# Fitting a helical minibinder to a bacterial NUDIX hydrolase

A binder at this site has to cover greasy side chains while accommodating the charges around them. Burying hydrocarbon is generally favorable, but taking water from a charged group is costly unless a partner replaces it. The target, a bacterial NUDIX hydrolase, poses this problem across strands, helices and loops.

Target sequence: MRGRVKRPVSDQPLPSTAKLVFRGKLFDVYQWAQGLFDGTTVVFEKLKRPDTVVIIPITTDGRVVLVQQRQPGKKAYIGVASGRLEEGETPQEAATREVIEETGYKPSKLSLWDSFQPVSKIEYAVFIFIAKNCRKISSPKPEAGEQIKIKLVSIEQFLGLVYRGFVSDELRLKLIEETVSLIPCRRKVLLLKKKFLN

The starting binder has 79 residues and meets the target with two helices: RRRRRDDDDDDEEDEDFERKLELIDQIIEIQIEIQEVKYKIRKLSDSNSRSSRKAIKRLIKKLKSLKRERKELLKKLDQ

A model of the two together, with the target as the first chain:
Amino acid sequence: MRGRVKRPVSDQPLPSTAKLVFRGKLFDVYQWAQGLFDGTTVVFEKLKRPDTVVIIPITTDGRVVLVQQRQPGKKAYIGVASGRLEEGETPQEAATREVIEETGYKPSKLSLWDSFQPVSKIEYAVFIFIAKNCRKISSPKPEAGEQIKIKLVSIEQFLGLVYRGFVSDELRLKLIEETVSLIPCRRKVLLLKKKFLN
Amino acid sequence: RRRRRDDDDDDEEDEDFERKLELIDQIIEIQIEIQEVKYKIRKLSDSNSRSSRKAIKRLIKKLKSLKRERKELLKKLDQ
């Protein structure tokens, strides 16, 4: 159980009868015949894509590692390390790889914060990790056509950026859910800091 | 020339990011003040004395002012 991450179940799982009808660059399309409550049968359809990791890297001195990315012809954006699982990777392996590749920081411990499937019509899971006691071991390794700059911020600054929608929609939704607030109270900030640091 | 153009974009983005962080820090400070005022109001509400009601009225006015200031900072942050 420890060290293994259970994959979350979809609200609408692909049935065993589903057939791949189109293989796309990112999305595969599945279809199946579905019996309805009125006794009729129709074709249901669902997309499938690789699972994703989203990682909040915390340095040994308690700061959050953010990534500022730029592509030619686009505005730079601020985010956290994230990426798709590769063939045969566990979520933990993907999380460690992505943090190192995108930030140059190596975690000493990964803690799963949440996992879920965000869209019932798209078969993929998101795993949110807190990467603890991260130490810089290399420079970031941007993909071709990217520029990467590392920004270190306090946990409070990070929470502010996330709540205002500057970092990640997935993390914003998670934080709103955890705090039932668009601006968390001091007590909830302290509880989140305890989770990030410990 | 191309390098110079890239450097200009980096400087502007760095300045914008630092502006956001400064605004966030100010919003955090106001949120602390708001929580302190709310706590004082709750503590005084256990008493029904004339001085407690007068103090609560002043604190509610301060709370409204702080919430207005926070709203203005949030607007600046979104720009």
């Amino acid at each position: 159980m420890r060290g293994r991450v259970k994959r979350p179940v979809s609200d609408q799982p692909l049935p065993s009868t589903a057939k791949l009808v189109f293989r796309g660059k990112l999305f595969d399309v599945y279809q199946w015949a579905q019996g309805l409550f009125d006794g009729t049968t129709v074709v249901f359809e669902k997309l499938k894509r690789p699972d994703t990791v989203v990682i909040i890297p915390i340095t040994t001195d308690g700061r959050v590692v953010l990534v500022q990315q730029r592509q030619p012809g686009k505005k730079a954006y601020i985010g956290v390390a994230s990426g798709r699982l590769e063939e045969g990777e566990t979520p933990q392996e993907a999380a460690t790889r992505e943090v190192i590749e995108e930030t140059g920081y190596k975690p000493s411990k990964l803690s799963l914060w949440d996992s879920f499937q965000p869209v019932s019509k798209i078969e993929y899971a998101v795993f949110i990790f807190i990467a603890k006691n991260c130490r810089k071991i290399s420079s970031p390794k941007p993909e071709a056509g990217e520029q990467i700059k590392i920004k270190l911020v306090s946990i409070e600054q990070f929470l502010g950026l996330v709540y205002r929608g500057f970092v990640s929609d997935e993390l914003r939704l998670k934080l709103i859910e955890e705090t039932v607030s668009l601006i968390p109270c001091r007590r909830k900030v302290l509880l989140l800091k305890k989770k990030f640091l410990n | 020339r191309r390098r110079r153009r890239d450097d200009d974009d980096d400087d502007e983005e760095d300045e914008d990011f630092e502006r956001k962080l400064e605004l966030i820090d100010q919003i955090i400070e106001i949120q602390i003040e708001i929580q302190e005022v709310k706590y004082k109001i709750r503590k005084l509400s256990d008493s029904n004395s004339r001085s407690s009601r007068k103090a609560i009225k002043r604190l509610i006015k301060k709370l409204k002012s702080l919430k207005r200031e926070r709203k203005e900072l949030l607007k600046k942050l979104d720009q």

All structures here are computed, and every verdict on binding is a prediction from a modeled interface, not a measurement. Each variant is made from the running best, initially the starting binder.

## Along the first helix

In p.Glu13Lys/p.Gln31Thr, the binder swaps a glutamate that pairs with target Arg70 and touches Ala76, and a glutamine resting on target Ile183. With these swaps introduced, predicted affinity falls. The variant cannot be placed reliably on the target. Lysine may repel Arg70, but the threonine could also contribute.

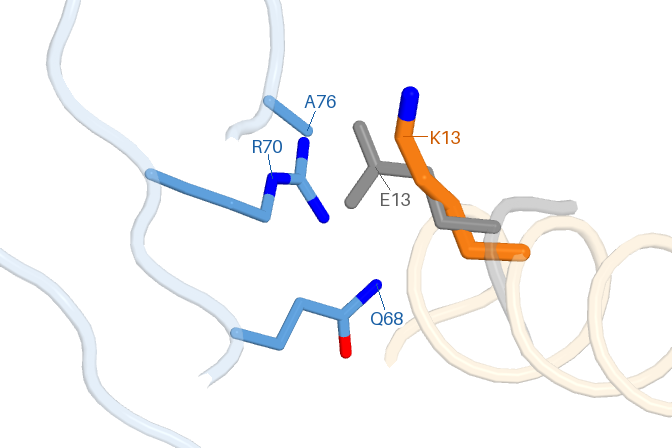
Binder p.Glu13Lys near target Gln68, Arg70 and Ala76, with the old side chain gray, the new one orange and target residues blue. The close-ups each come from a single predicted structure, whose polar contacts are dashed; the text goes by what most predictions agree on, which may be fewer bonds.

The variant p.Phe17Pro/p.Ile28Thr replaces a ring lying against target Ile78, Lys151, Val153 and Leu161, and an isoleucine touching target Glu156. With both in place, the target is expected to be engaged less well than by the running best. No dependable binding geometry emerges. Proline probably disturbs the helix, and both swaps remove nonpolar surface.

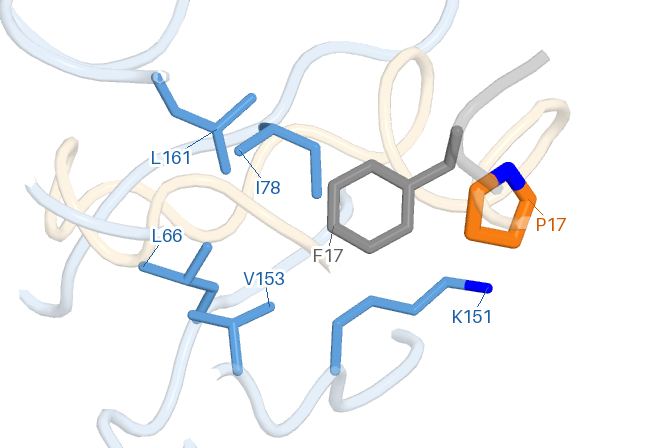
Binder p.Phe17Pro, laid onto the earlier pose, near target Ile78, Lys151, Val153 and Leu161.

In p.Ile28Phe/p.Ile32Leu, the first isoleucine touches target Glu156, while the second has no lasting partner. Set against the running best, this pair is predicted to outperform it and is carried forward. Binder Phe28 keeps the Glu156 contact and reaches target Pro184 and Val189, while binder Leu32 meets target Arg186. Broader nonpolar coverage is the likely benefit, though neither swap can claim it alone.

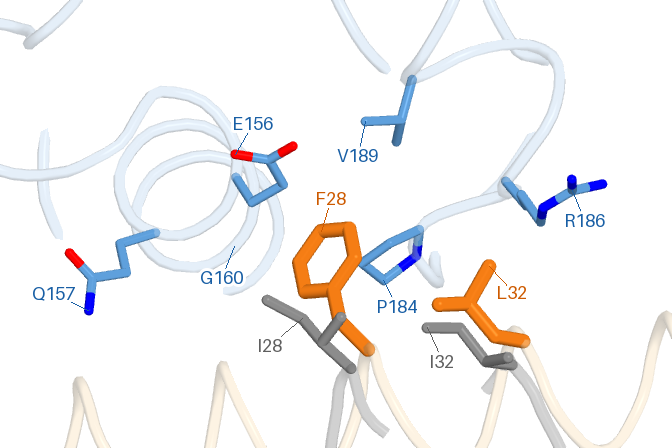
Binder p.Ile28Phe/p.Ile32Leu near target Glu156, Pro184, Arg186 and Val189.

The variant p.Phe17His/p.Phe28Pro/p.Leu32Ile/p.Leu77Asn alters both of those phenylalanines, the leucine on target Arg186, and a second-helix leucine on target Arg164 and Phe166. Computed affinity falls steeply. The model finds no trustworthy placement, plausibly because a mid-helix proline compounds the loss of hydrophobic side chains.

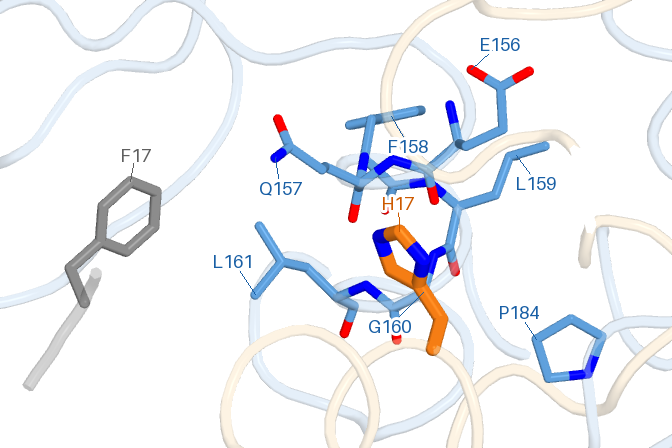
Binder p.Phe17His, laid onto the earlier pose, with target Glu156 through Leu161 and Pro184.

Next comes p.Asp9Lys/p.Lys20Gln/p.Gln31Gly/p.Gln35Leu. In order, the old residues pair with target Arg70, touch Phe166, contact Ile183 and the Pro184 backbone, and graze Arg186. The target is predicted to be engaged far worse than by the running best. With no reliable pose the cause is uncertain, but charge reversal beside Arg70 and a helix-loosening glycine are reasonable suspects.

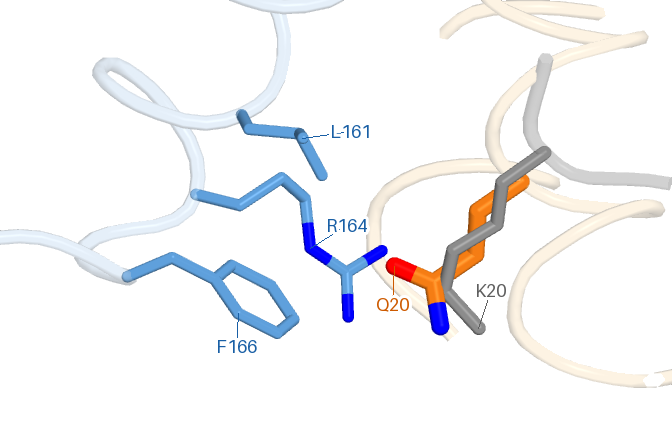
Binder p.Lys20Gln near target Leu161, Arg164 and Phe166.

## Around the target helix bearing Arg164

In p.Asp9Glu/p.Asp10Ser/p.Ile27Trp/p.Gln31Ser, both aspartates pair with target Arg70, the isoleucine lacks a steady contact, and the glutamine meets target Ile183 and Pro184. This set is predicted to outperform the running best and takes its place.

Binder Glu9 retains the salt bridge, Ser10 hydrogen-bonds to target Lys149, and binder Ser31 only brushes target Ile183. Binder Trp27 now lies against target Tyr163 and Arg164. Its broad ring suits aromatic and arginine neighbors and may offset packing lost elsewhere, although its contribution is not isolated.

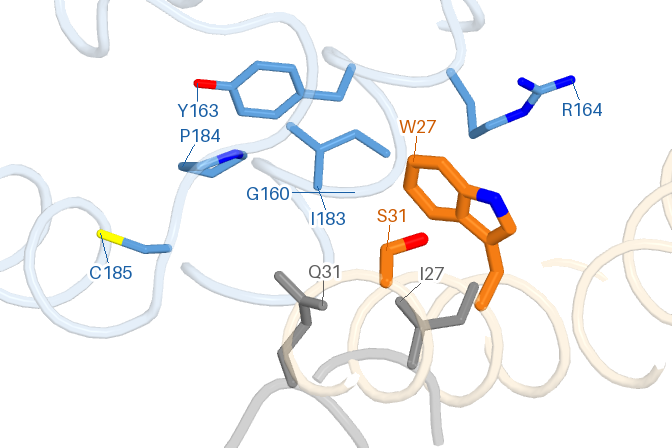
Binder p.Ile27Trp/p.Gln31Ser near target Tyr163, Arg164, Ile183 and Pro184.

The variant p.Phe28Tyr/p.Glu36Gln/p.Leu74Arg/p.Leu77Ala changes the ring among target Glu156, Leu159, Gly160, Pro184 and Val189, a glutamate paired with target Arg186, and leucines on target Arg164 and Phe166. With these introduced, predicted affinity drops sharply. No pose is convincing. A buried hydroxyl, a lost salt bridge, an arginine facing Arg164 or thinner packing could each be responsible.

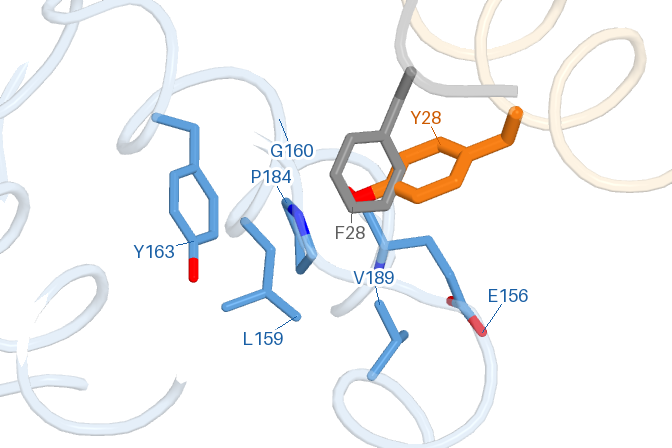
Binder p.Phe28Tyr near target Glu156, Leu159, Gly160, Pro184 and Val189.

The single swap p.Leu74Glu replaces a leucine leaning on target Arg164. With it in place, modeled engagement is better than for the running best, so it is kept. Binder Glu74 preserves the packing and adds a salt bridge to Arg164, and binder Asp78 also pairs with that arginine. Complementary charge is the likely explanation.

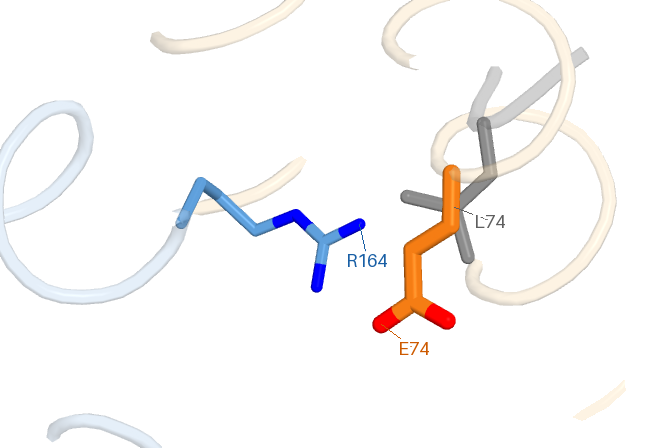
Binder p.Leu74Glu beside target Arg164.

In p.Phe17Leu/p.Ile24Leu, the phenylalanine covers target Ile78, Lys151, Val153 and Leu161, and the isoleucine spans target Gln157, Gly160, Leu161, Arg164 and Phe166. The pair is predicted to underperform the running best by a wide margin. Binder Leu17 keeps only target Lys151, and binder Leu24 only target Gly160 and Leu161. Both remain hydrophobic, which suggests that size and branching matter here.

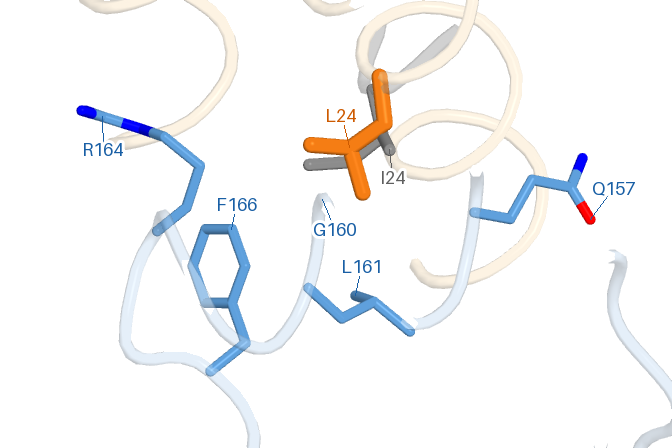
Binder p.Ile24Leu near target Gln157, Gly160, Leu161, Arg164 and Phe166.

The variant p.Lys20Leu/p.Leu77Gln replaces a lysine lying on target Leu161 and Phe166, and a leucine on target Arg164 and Phe166. Computed affinity rises, and both swaps are carried forward. Binder Leu20 keeps the lysine's partners, probably suiting them better without a charge. Binder Gln77 still touches Phe166 and hydrogen-bonds to Arg164, although binder Glu74 loses its salt bridge. New contacts from binder Ser31, Ile34 and Gln35 to target Ile183 may also help.

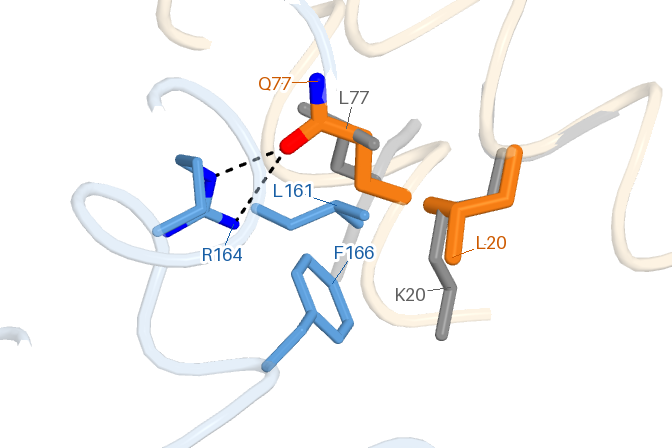
Binder p.Lys20Leu/p.Leu77Gln near target Leu161, Arg164 and Phe166.

## Beside the target loop at Pro184

The swap p.Phe28Gln removes the ring that contacts target Glu156, Gly160, Pro184 and Val189. The target is expected to be engaged worse than by the running best. Binder Gln28 hydrogen-bonds to the Glu156 backbone and touches Gly160, but no longer reaches Pro184 or Val189. The polar bond apparently cannot repay the lost nonpolar packing.

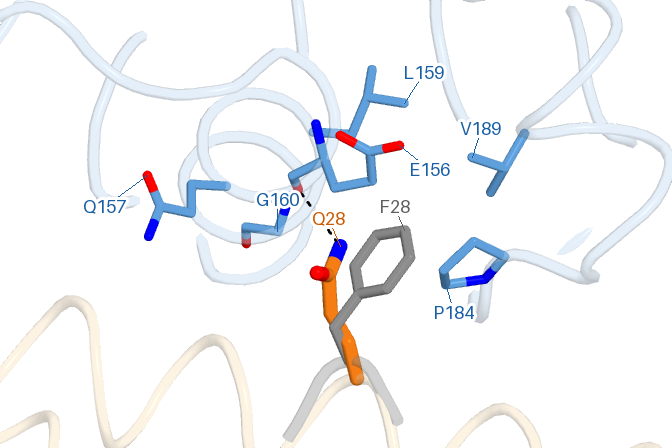
Binder p.Phe28Gln near target Glu156, Gly160, Pro184 and Val189.

In p.Glu13Asp/p.Gln35Ser, the glutamate pairs with target Arg70. The glutamine hydrogen-bonds to target Ser181 and the Ile183 backbone, and rests against Ile183 and Cys185. The pair is predicted to roughly match the running best and is not adopted. Binder Asp13 keeps the salt bridge, while Ser35 bonds to the backbone of target Pro184 and touches Cys185. Each shorter residue seems to do a comparable job.

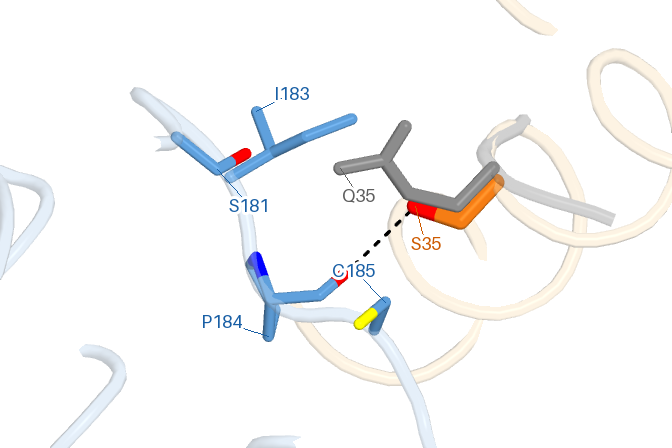
Binder p.Gln35Ser near target Ser181, Ile183, Pro184 and Cys185.

The variant p.Leu32Phe/p.Gln35Leu changes that same hydrogen-bonding glutamine and a leucine on target Pro184, Cys185 and Arg186. With these introduced, modeled affinity falls. Binder Phe32 trades Pro184 for target Val189, and binder Leu35 retains only Cys185. Binder Ile24 and Trp27 lose contacts too, so the cost may combine missing hydrogen bonds with a shifted helix.

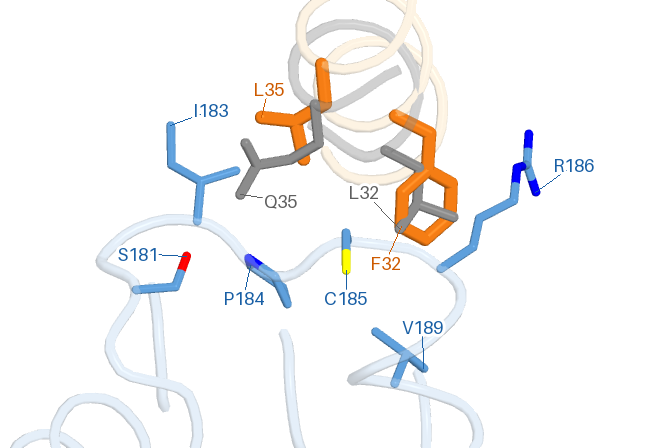
Binder p.Leu32Phe/p.Gln35Leu near target Ser181, Pro184, Cys185, Arg186 and Val189.

On its own, p.Gln35Ser shortens the side chain that reaches target Ser181, Ile183 and Cys185. The target is predicted to be engaged about as well as by the running best, which stays unchanged. Serine again finds target Cys185 and the Pro184 backbone, suggesting that this loop accepts alternative hydrogen bonds.

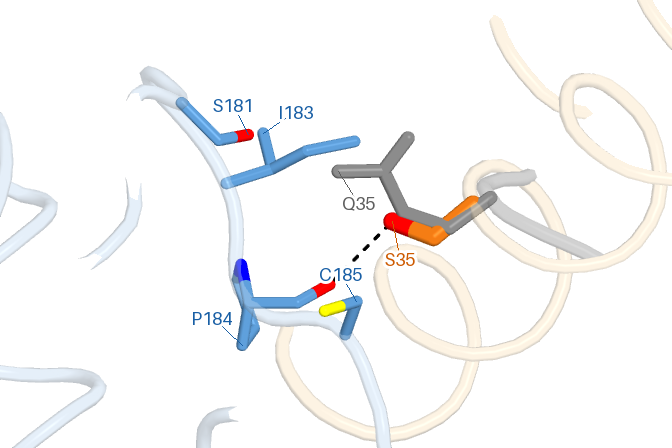
Binder p.Gln35Ser with target Ser181, Ile183, Pro184 and Cys185.

In p.Asp25Glu/p.Leu32Gln/p.Glu36Leu/p.Asp78Asn, the old residues respectively hydrogen-bond to target Gln157, cover Pro184 through Arg186, pair with Arg186 and pair with Arg164. This set is predicted to fall far short of the running best. Binder Glu25 keeps its bond, but Gln32 touches only target Arg186, and binder Leu36 and Asn78 cannot form salt bridges. Lost charge pairing and reduced loop coverage probably add up.

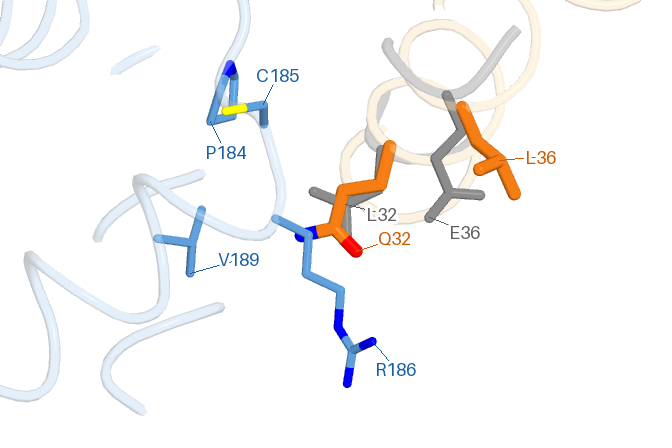
Binder p.Leu32Gln/p.Glu36Leu near target Pro184, Cys185, Arg186 and Val189.

## The whole interface

The overall best design carries p.Asp9Glu/p.Asp10Ser/p.Lys20Leu/p.Ile27Trp/p.Ile28Phe/p.Gln31Ser/p.Ile32Leu/p.Leu74Glu/p.Leu77Gln. It is predicted to bind far better than the start, with a confidently modeled interface.

Its sequence: RRRRRDDDESDEEDEDFERLLELIDQWFEISLEIQEVKYKIRKLSDSNSRSSRKAIKRLIKKLKSLKRERKELEKKQDQ

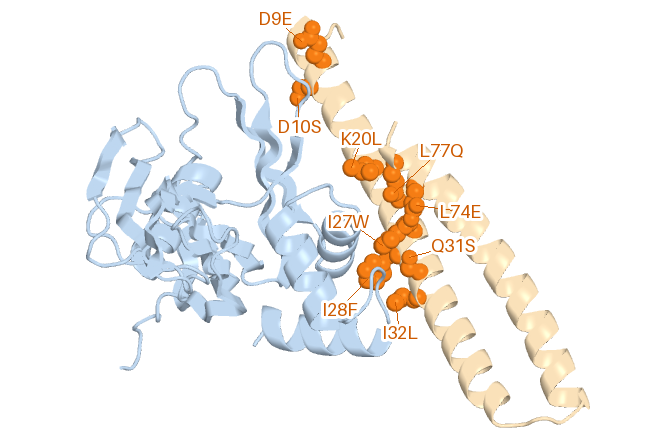
The final complex, with the target pale blue, the binder pale orange and side chains that differ from the start as orange spheres.

The predictions favor a closely fitted nonpolar stripe along the binder's first helix. Phe17 covers target Ile78 and Val153, binder Leu20 and Ile24 meet target Leu161 and Phe166, and binder Trp27 lies on target Tyr163 and Arg164. Binder Phe28 and Leu32 continue the stripe to target Pro184, with the ring at position 28 supported by an isolated swap.

Around that stripe, they favor acids at binder positions 13, 14 and 36, facing target Arg70, Lys149 with Lys151, and Arg186 respectively. Further acids at binder positions 74 and 78, along with Gln77, suit target Arg164. Binder position 35 does about equally well with glutamine or serine as a hydrogen-bonding partner for the loop.

They disfavor proline or glycine within the first helix, positive charges opposite target arginines, and smaller, reshaped or polar replacements in the stripe. Most of these cautions come from combined swaps, so they are firmer as a pattern than for any single position.